Scientist: The target is the DUF86 domain-containing protein from Candidatus Desantisbacteria: MKDEDKDKFFIHSIFEEIKKIENFVENETYATFIKDEKLQYAIYKAFENIGEASKNISTGLKEKHTDIPWRELAGLRDKLSHGYFGIDCERIWEAVHRDVPAVKAGIEKLINE

The starting nanobody, numbered sequentially, is: QVQLVESGGGLVQAGGSLRLSCAASGRTFIIVESGWFRQAPGKEREIVGAIKFVGSKLYYADSVRGRVTISRDYAQNTVYLQMNSLKPEDTAVYYCAALDERGGRVALRPDAYDYWGQGTQVTVSS

Predicted complex (target, then binder):
Amino acid sequence: MKDEDKDKFFIHSIFEEIKKIENFVENETYATFIKDEKLQYAIYKAFENIGEASKNISTGLKEKHTDIPWRELAGLRDKLSHGYFGIDCERIWEAVHRDVPAVKAGIEKLINE
Amino acid sequence: QVQLVESGGGLVQAGGSLRLSCAASGRTFIIVESGWFRQAPGKEREIVGAIKFVGSKLYYADSVRGRVTISRDYAQNTVYLQMNSLKPEDTAVYYCAALDERGGRVALRPDAYDYWGQGTQVTVSS
Repeated sequence: MKDEDKDKFFIHSIFEEIKKIENFVENETYATFIKDEKLQYAIYKAFENIGEASKNISTGLKEKHTDIPWRELAGLRDKLSHGYFGIDCERIWEAVHRDVPAVKAGIEKLINE
Repeated sequence: QVQLVESGGGLVQAGGSLRLSCAASGRTFIIVESGWFRQAPGKEREIVGAIKFVGSKLYYADSVRGRVTISRDYAQNTVYLQMNSLKPEDTAVYYCAALDERGGRVALRPDAYDYWGQGTQVTVSS
């Protein structure tokens, strides 16, 4: 698969995972989120998929789109699992409301080009 | 607890621009939406604009549409209100507000917001 085709595939994968996260949290609060272990794992897995996909995107594309925090994306899984007992619910919830919106704008632009 | 602090207000000539900042501290991870409100003397507090973080859903009041932009600095937990083409009727105390629970649409009413800053004065001279 050529670099352009691989990049397009992984960019779409990131966008789809972002949309899943948005759907999962649409009507949730932090209080309901911390009580829903299945939801916590689903969101954690979506972030893991985003991080892995971002690692497979070419350096050339990343250098053209520095408005997207590629390094932070690649490290998301480790950041969210660095808690004392595994999943850090506060960091996951924060990432949903900070990192997801920040990345979506750049990814959506790339998809629609 | 969430604390909000506005800055960037001041005196500006009509037609000028200002950028207001709202820095959040404390348990900021619970915030899901931020809003900007303003209150002129003798008037009720009114929405200027708001952003729901998931989906980046934006609202701007008709009185400011096309002249303001809400943006975020995600690393610093800060929300901005960029105001351009300012008019004397924009003179008011501007408040940053946040809420920690909301479904669906952007909240437009002041009573929907849980946290408030102390306000920053914007004065637009003729």

Colleague: All structures and binding outcomes here are computed, not measured.

Scientist: What does R102S, in the binder's CDR3 loop, do?

Colleague: It is predicted to be beneficial and becomes the best design so far. Arg102 only grazes the target's Glu26, while serine brushes Glu26, Asn27 and Glu28. Binder Val32 also gains contact with target Trp93. A short side chain may let CDR3 settle closer to this target loop.

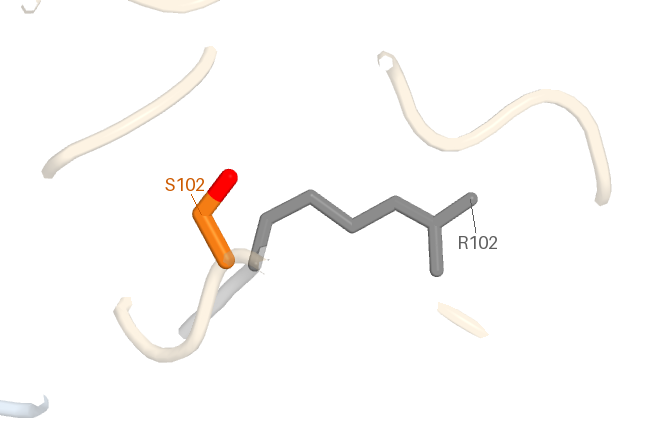
R102S, with the old side chain gray and the new one orange; target residues, blue in close-ups, are too distant to appear here. Throughout, dashed lines are the polar contacts of just the one model drawn; some don't hold up in repeat predictions, and the text doesn't count them.

Scientist: Building on that, what about V32Y+F53Y, in CDR1 and CDR2?

Colleague: That is a large predicted loss. Binder Val32 rests against the target's Trp93 and His97, and binder Phe53 against the same histidine. With both tyrosines, no reliable binding arrangement emerges. Crowding is plausible, but neither swap can be singled out.

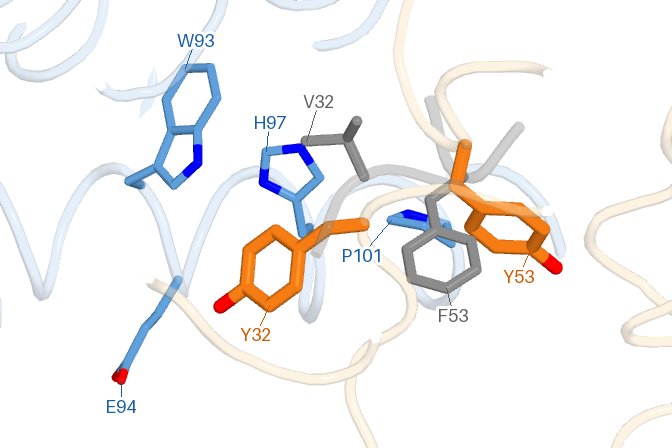
V32Y+F53Y, with target Trp93, Glu94, His97 and Pro101.

Scientist: How does S56G in CDR2 fare?

Colleague: It is predicted to be deleterious. Ser56 lightly touches the target's Pro101, whereas glycine keeps no lasting contact and may loosen the loop. Binder Val54 gains contact with target Val96, but that does not compensate.

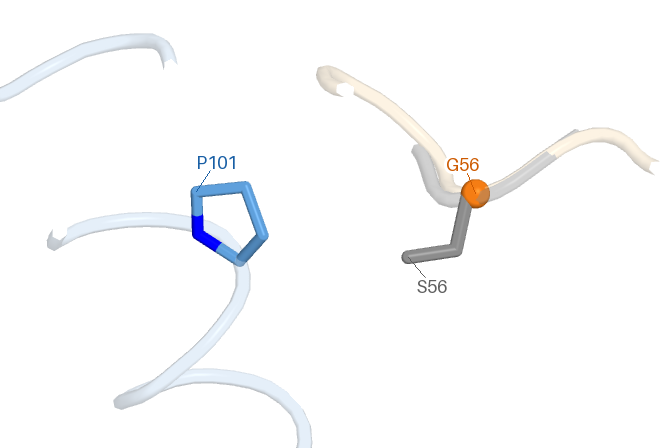
S56G, with target Pro101.

Scientist: And G55Q, next door?

Colleague: This swap gives a predicted loss. Gly55 skims the target's Glu22 and Lys104, while glutamine skims only Glu22, and binder Val54 again reaches target Val96. Glycine may allow a backbone turn that glutamine adopts less easily.

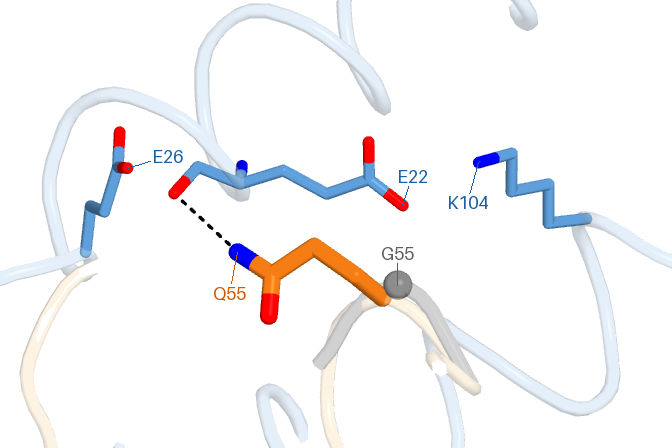
G55Q, with target Glu22, Glu26 and Lys104.

Scientist: What happens with F53G+S56P, both in CDR2?

Colleague: The pair is predicted to be strongly deleterious. Glycine removes the ring lying against target His97, while proline restricts the backbone near target Pro101. Either could explain why the binder can no longer be placed with confidence.

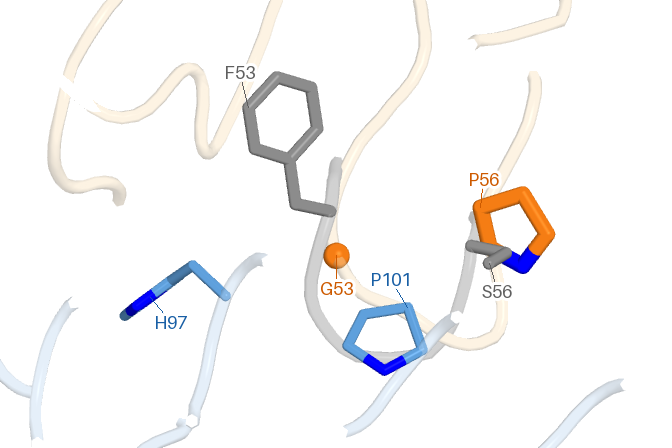
F53G+S56P laid onto the earlier design's pose, with target His97 and Pro101.

Scientist: What about F29L+G104Y, in CDR1 and CDR3?

Colleague: The predicted loss is large, and the bound position becomes uncertain. Binder Phe29 nestles against target Tyr30, Glu90 and Glu94, while binder Gly104 brushes target Glu26 and Asn27. Leucine gives up a flat aromatic face and tyrosine adds bulk, so either or both may be responsible.

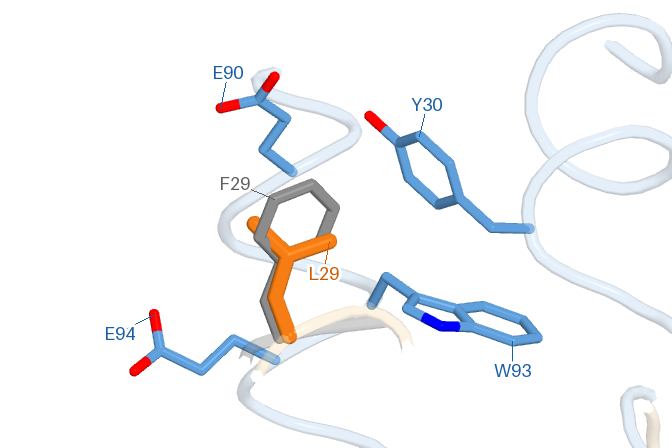
The F29L swap, with target Tyr30, Glu90, Trp93 and Glu94.

Scientist: How does G103K in CDR3 compare?

Colleague: It is predicted to be strongly deleterious. Gly103 lies at the edge of the target's Glu26 and Asn27, and with lysine there is no dependable complex. A positive charge near glutamate looks attractive, but glycine's small size or backbone freedom probably matters more.

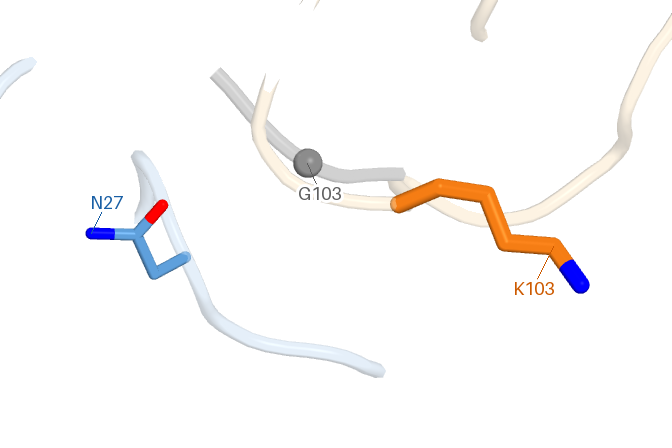
G103K, with target Asn27.

Scientist: Back in CDR2, what does S56A do?

Colleague: It brings a predicted loss. Like glycine, alanine loses serine's light touch on target Pro101. Both lack the hydroxyl, which may help shape the loop, although no hydrogen bond from it to the target appears.

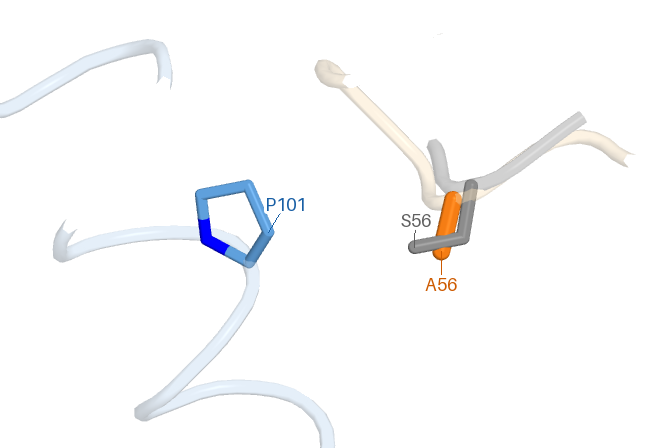
S56A, with target Pro101.

Scientist: And S56F at the same position?

Colleague: Here the predicted loss is large. The glancing contact with target Pro101 gives way to a complex with no trustworthy arrangement. Taken with glycine and alanine, this suggests the position suits something both small and polar.

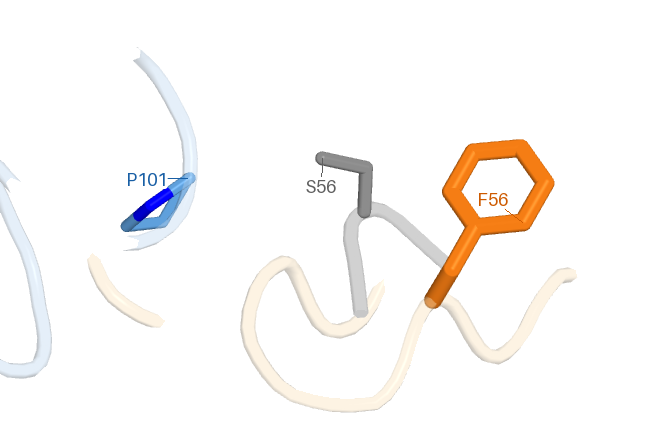
S56F, with target Pro101.

Scientist: What comes of D100E+D111E in CDR3?

Colleague: It is a predicted gain, and both swaps join R102S in the best design so far. Asp100 grazes target Thr29, Asp111 has no persistent contact, and neither glutamate holds one. The charges stay the same while the side chains lengthen. Binder Val54 picks up target Val96, but that also occurs in losing variants, so the contacts do not explain the gain.

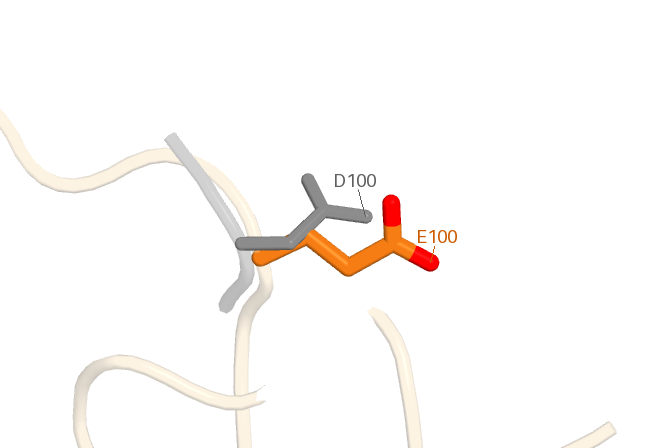
The D100E swap, with no target residue near enough to draw.

Scientist: From that design, how does T28N+F29V in CDR1 do?

Colleague: This variant is predicted to be strongly deleterious. Binder Thr28 hydrogen-bonds to target Arg98, and binder Phe29 covers target Tyr30, Glu90 and Glu94. After the swaps, no convincing placement remains. Asparagine changes the hydrogen-bonding geometry and valine offers less surface, but their effects cannot be separated.

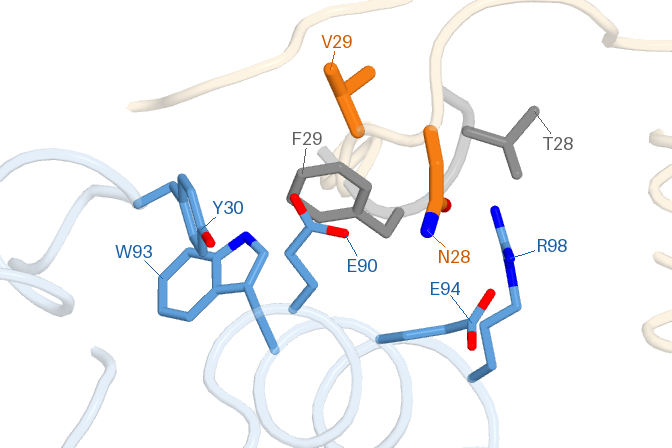
T28N+F29V laid onto the earlier design's pose, with target Tyr30, Glu90, Trp93, Glu94 and Arg98.

Scientist: What about E101I in CDR3?

Colleague: It produces a large predicted loss. Both glutamate and isoleucine lean against target Thr29, though binder Val54 loses target Val96. A branched, nonpolar side chain may suit this polar loop poorly, but the contacts hardly account for so large an effect.

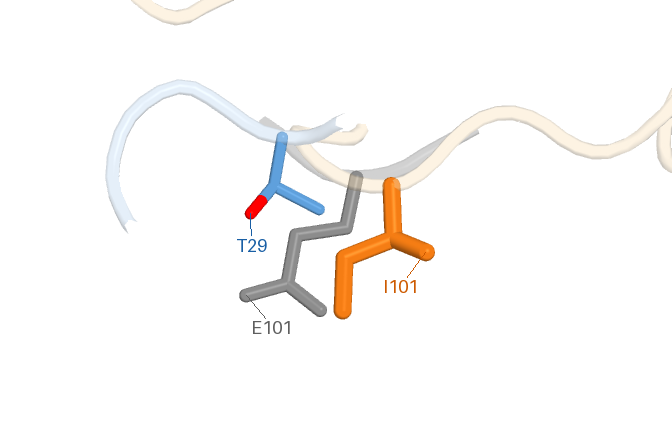
E101I, with target Thr29.

Scientist: And F29R on its own, in CDR1?

Colleague: That is predicted to be strongly deleterious. Phenylalanine's contacts with target Tyr30, Glu90 and Glu94 give way to an uncertain binding mode. Although arginine could in principle pair with the glutamates, this patch seems to prefer an aromatic ring, which also fits the variants containing leucine and valine here.

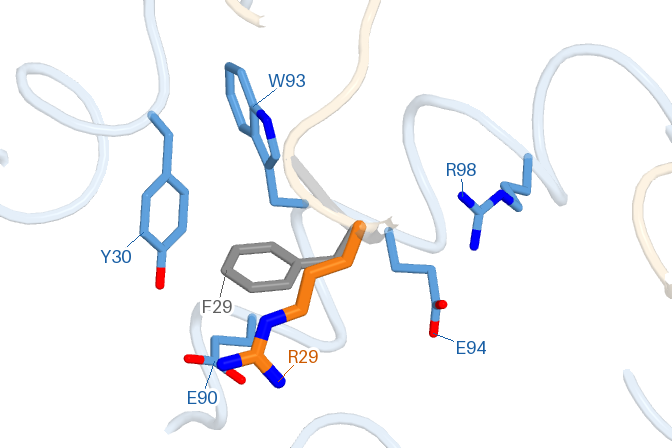
F29R laid onto the earlier design's pose, with target Tyr30, Glu90, Trp93, Glu94 and Arg98.

Scientist: What does L99I in CDR3 do?

Colleague: The result is a predicted loss. Neither residue keeps contact with the target, so the interface offers no explanation. Branching closer to the backbone might alter the loop's shape.

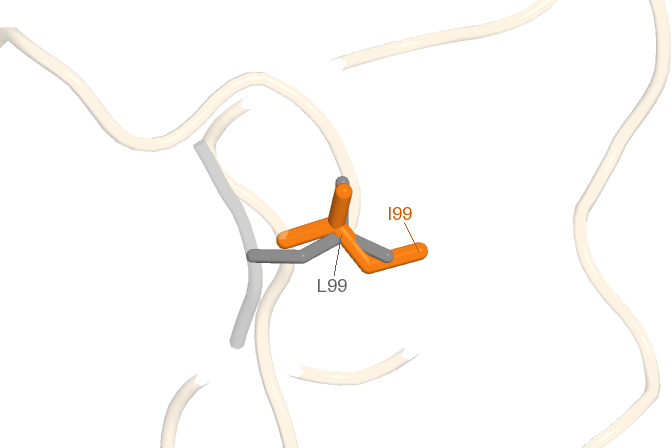
L99I, with no target residue near enough to draw.

Scientist: How does E101H fare?

Colleague: It is predicted to be deleterious, though less so than isoleucine. Histidine retains the contact with target Thr29, while binder Val54 again loses target Val96. Its polarity may make it a partial substitute for glutamate.

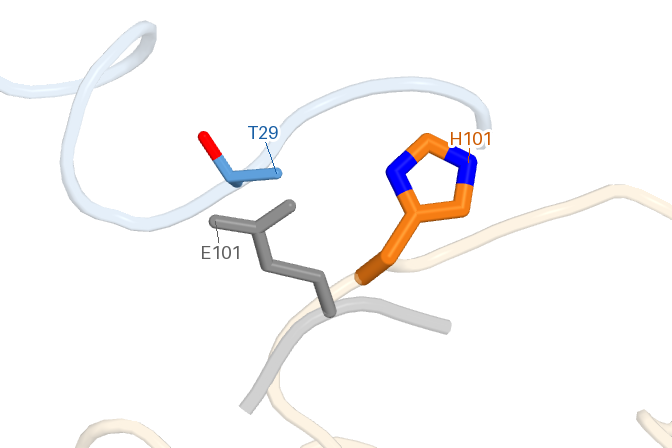
E101H, with target Thr29.

Scientist: What about V32A in CDR1?

Colleague: It is predicted to be beneficial and is added to the best design so far. Valine sits against target Trp93 and His97, whereas alanine only brushes His97. Elsewhere, binder Glu100 now meets target Thr29, binder Glu101 moves from Thr29 to Asn27, and binder Ser102 gains target Val25. Binder Val54 and Tyr74 lose target Val96 and Pro101, respectively. The smaller side chain may make room for CDR3 to seat better.

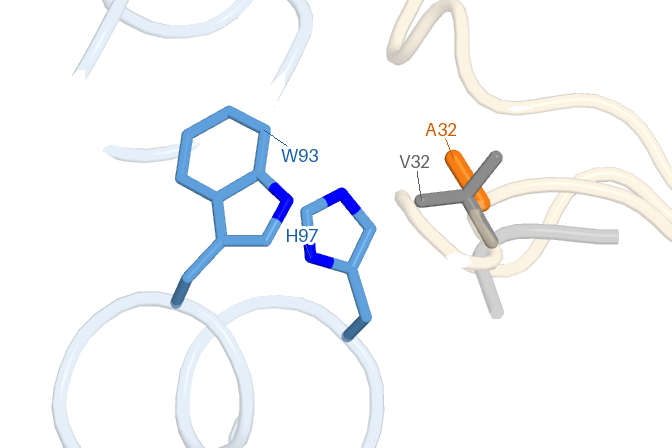
V32A, with target Trp93 and His97.

Scientist: With that in place, what does E101R do?

Colleague: It gives a predicted loss. Glutamate contacts target Asn27, but arginine lies against Thr29 instead. Binder Glu100 loses that threonine, and binder Ser102 loses target Val25 and Trp93. The longer, oppositely charged side chain appears to disturb CDR3's fit.

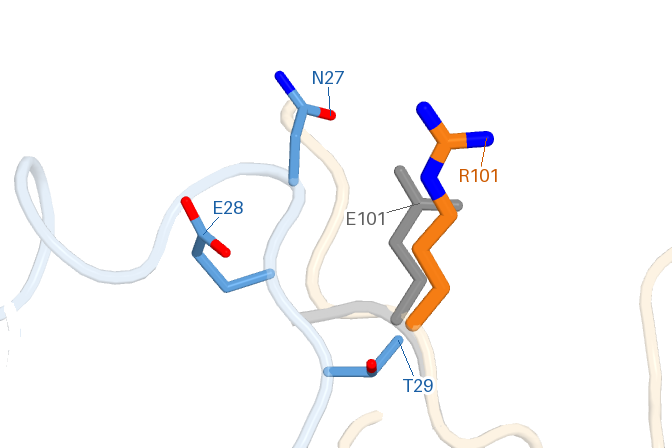
E101R, with target Asn27, Glu28 and Thr29.

Scientist: Which design is best overall?

Colleague: V32A+D100E+R102S+D111E, a large predicted gain over the start, with a confidently modelled interface: QVQLVESGGGLVQAGGSLRLSCAASGRTFIIAESGWFRQAPGKEREIVGAIKFVGSKLYYADSVRGRVTISRDYAQNTVYLQMNSLKPEDTAVYYCAALEESGGRVALRPEAYDYWGQGTQVTVSS

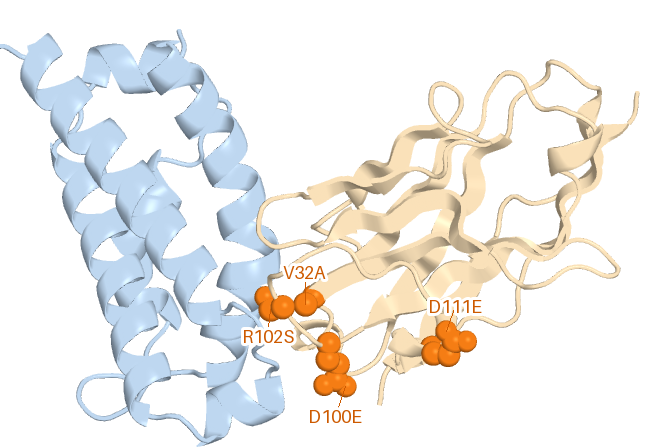
The whole final complex, with the target pale blue, the binder pale orange and side chains that differ from the start as orange spheres.

Scientist: So what does this target want from a binder?

Colleague: The predictions favor nonpolar side chains against its helices. The clearest case is the binder's aromatic Phe29 on target Tyr30, Glu90 and Glu94, with binder Ile30 also meeting Tyr30. Binder Phe53 and Val54 cover target His97, and the valine extends to target Glu22 and Val25. In the framework, Arg72 hydrogen-bonds to the target's His97 backbone and Tyr74 rests on its Arg98 and Ala102, though no variant tests those two.

Small binder residues are favored at 32 and 102. In the final model, Ser102 fits against target Val25, Trp93 and His97, hydrogen-bonds to that histidine, and pairs backbone to backbone with target Asn27 and Glu28. The backbone of binder Gly104 bonds to target Glu26, while binder Glu100 and Glu101 meet target Thr29 and Asn27.

The predictions also favor keeping the binder's Gly55, Ser56, Leu99, Glu101 and Gly103, even where direct contact is light or absent. They argue against adding bulk at 55, 56 or 103, and against introducing positive charge at 29, 101 or 103 simply because target glutamates lie nearby.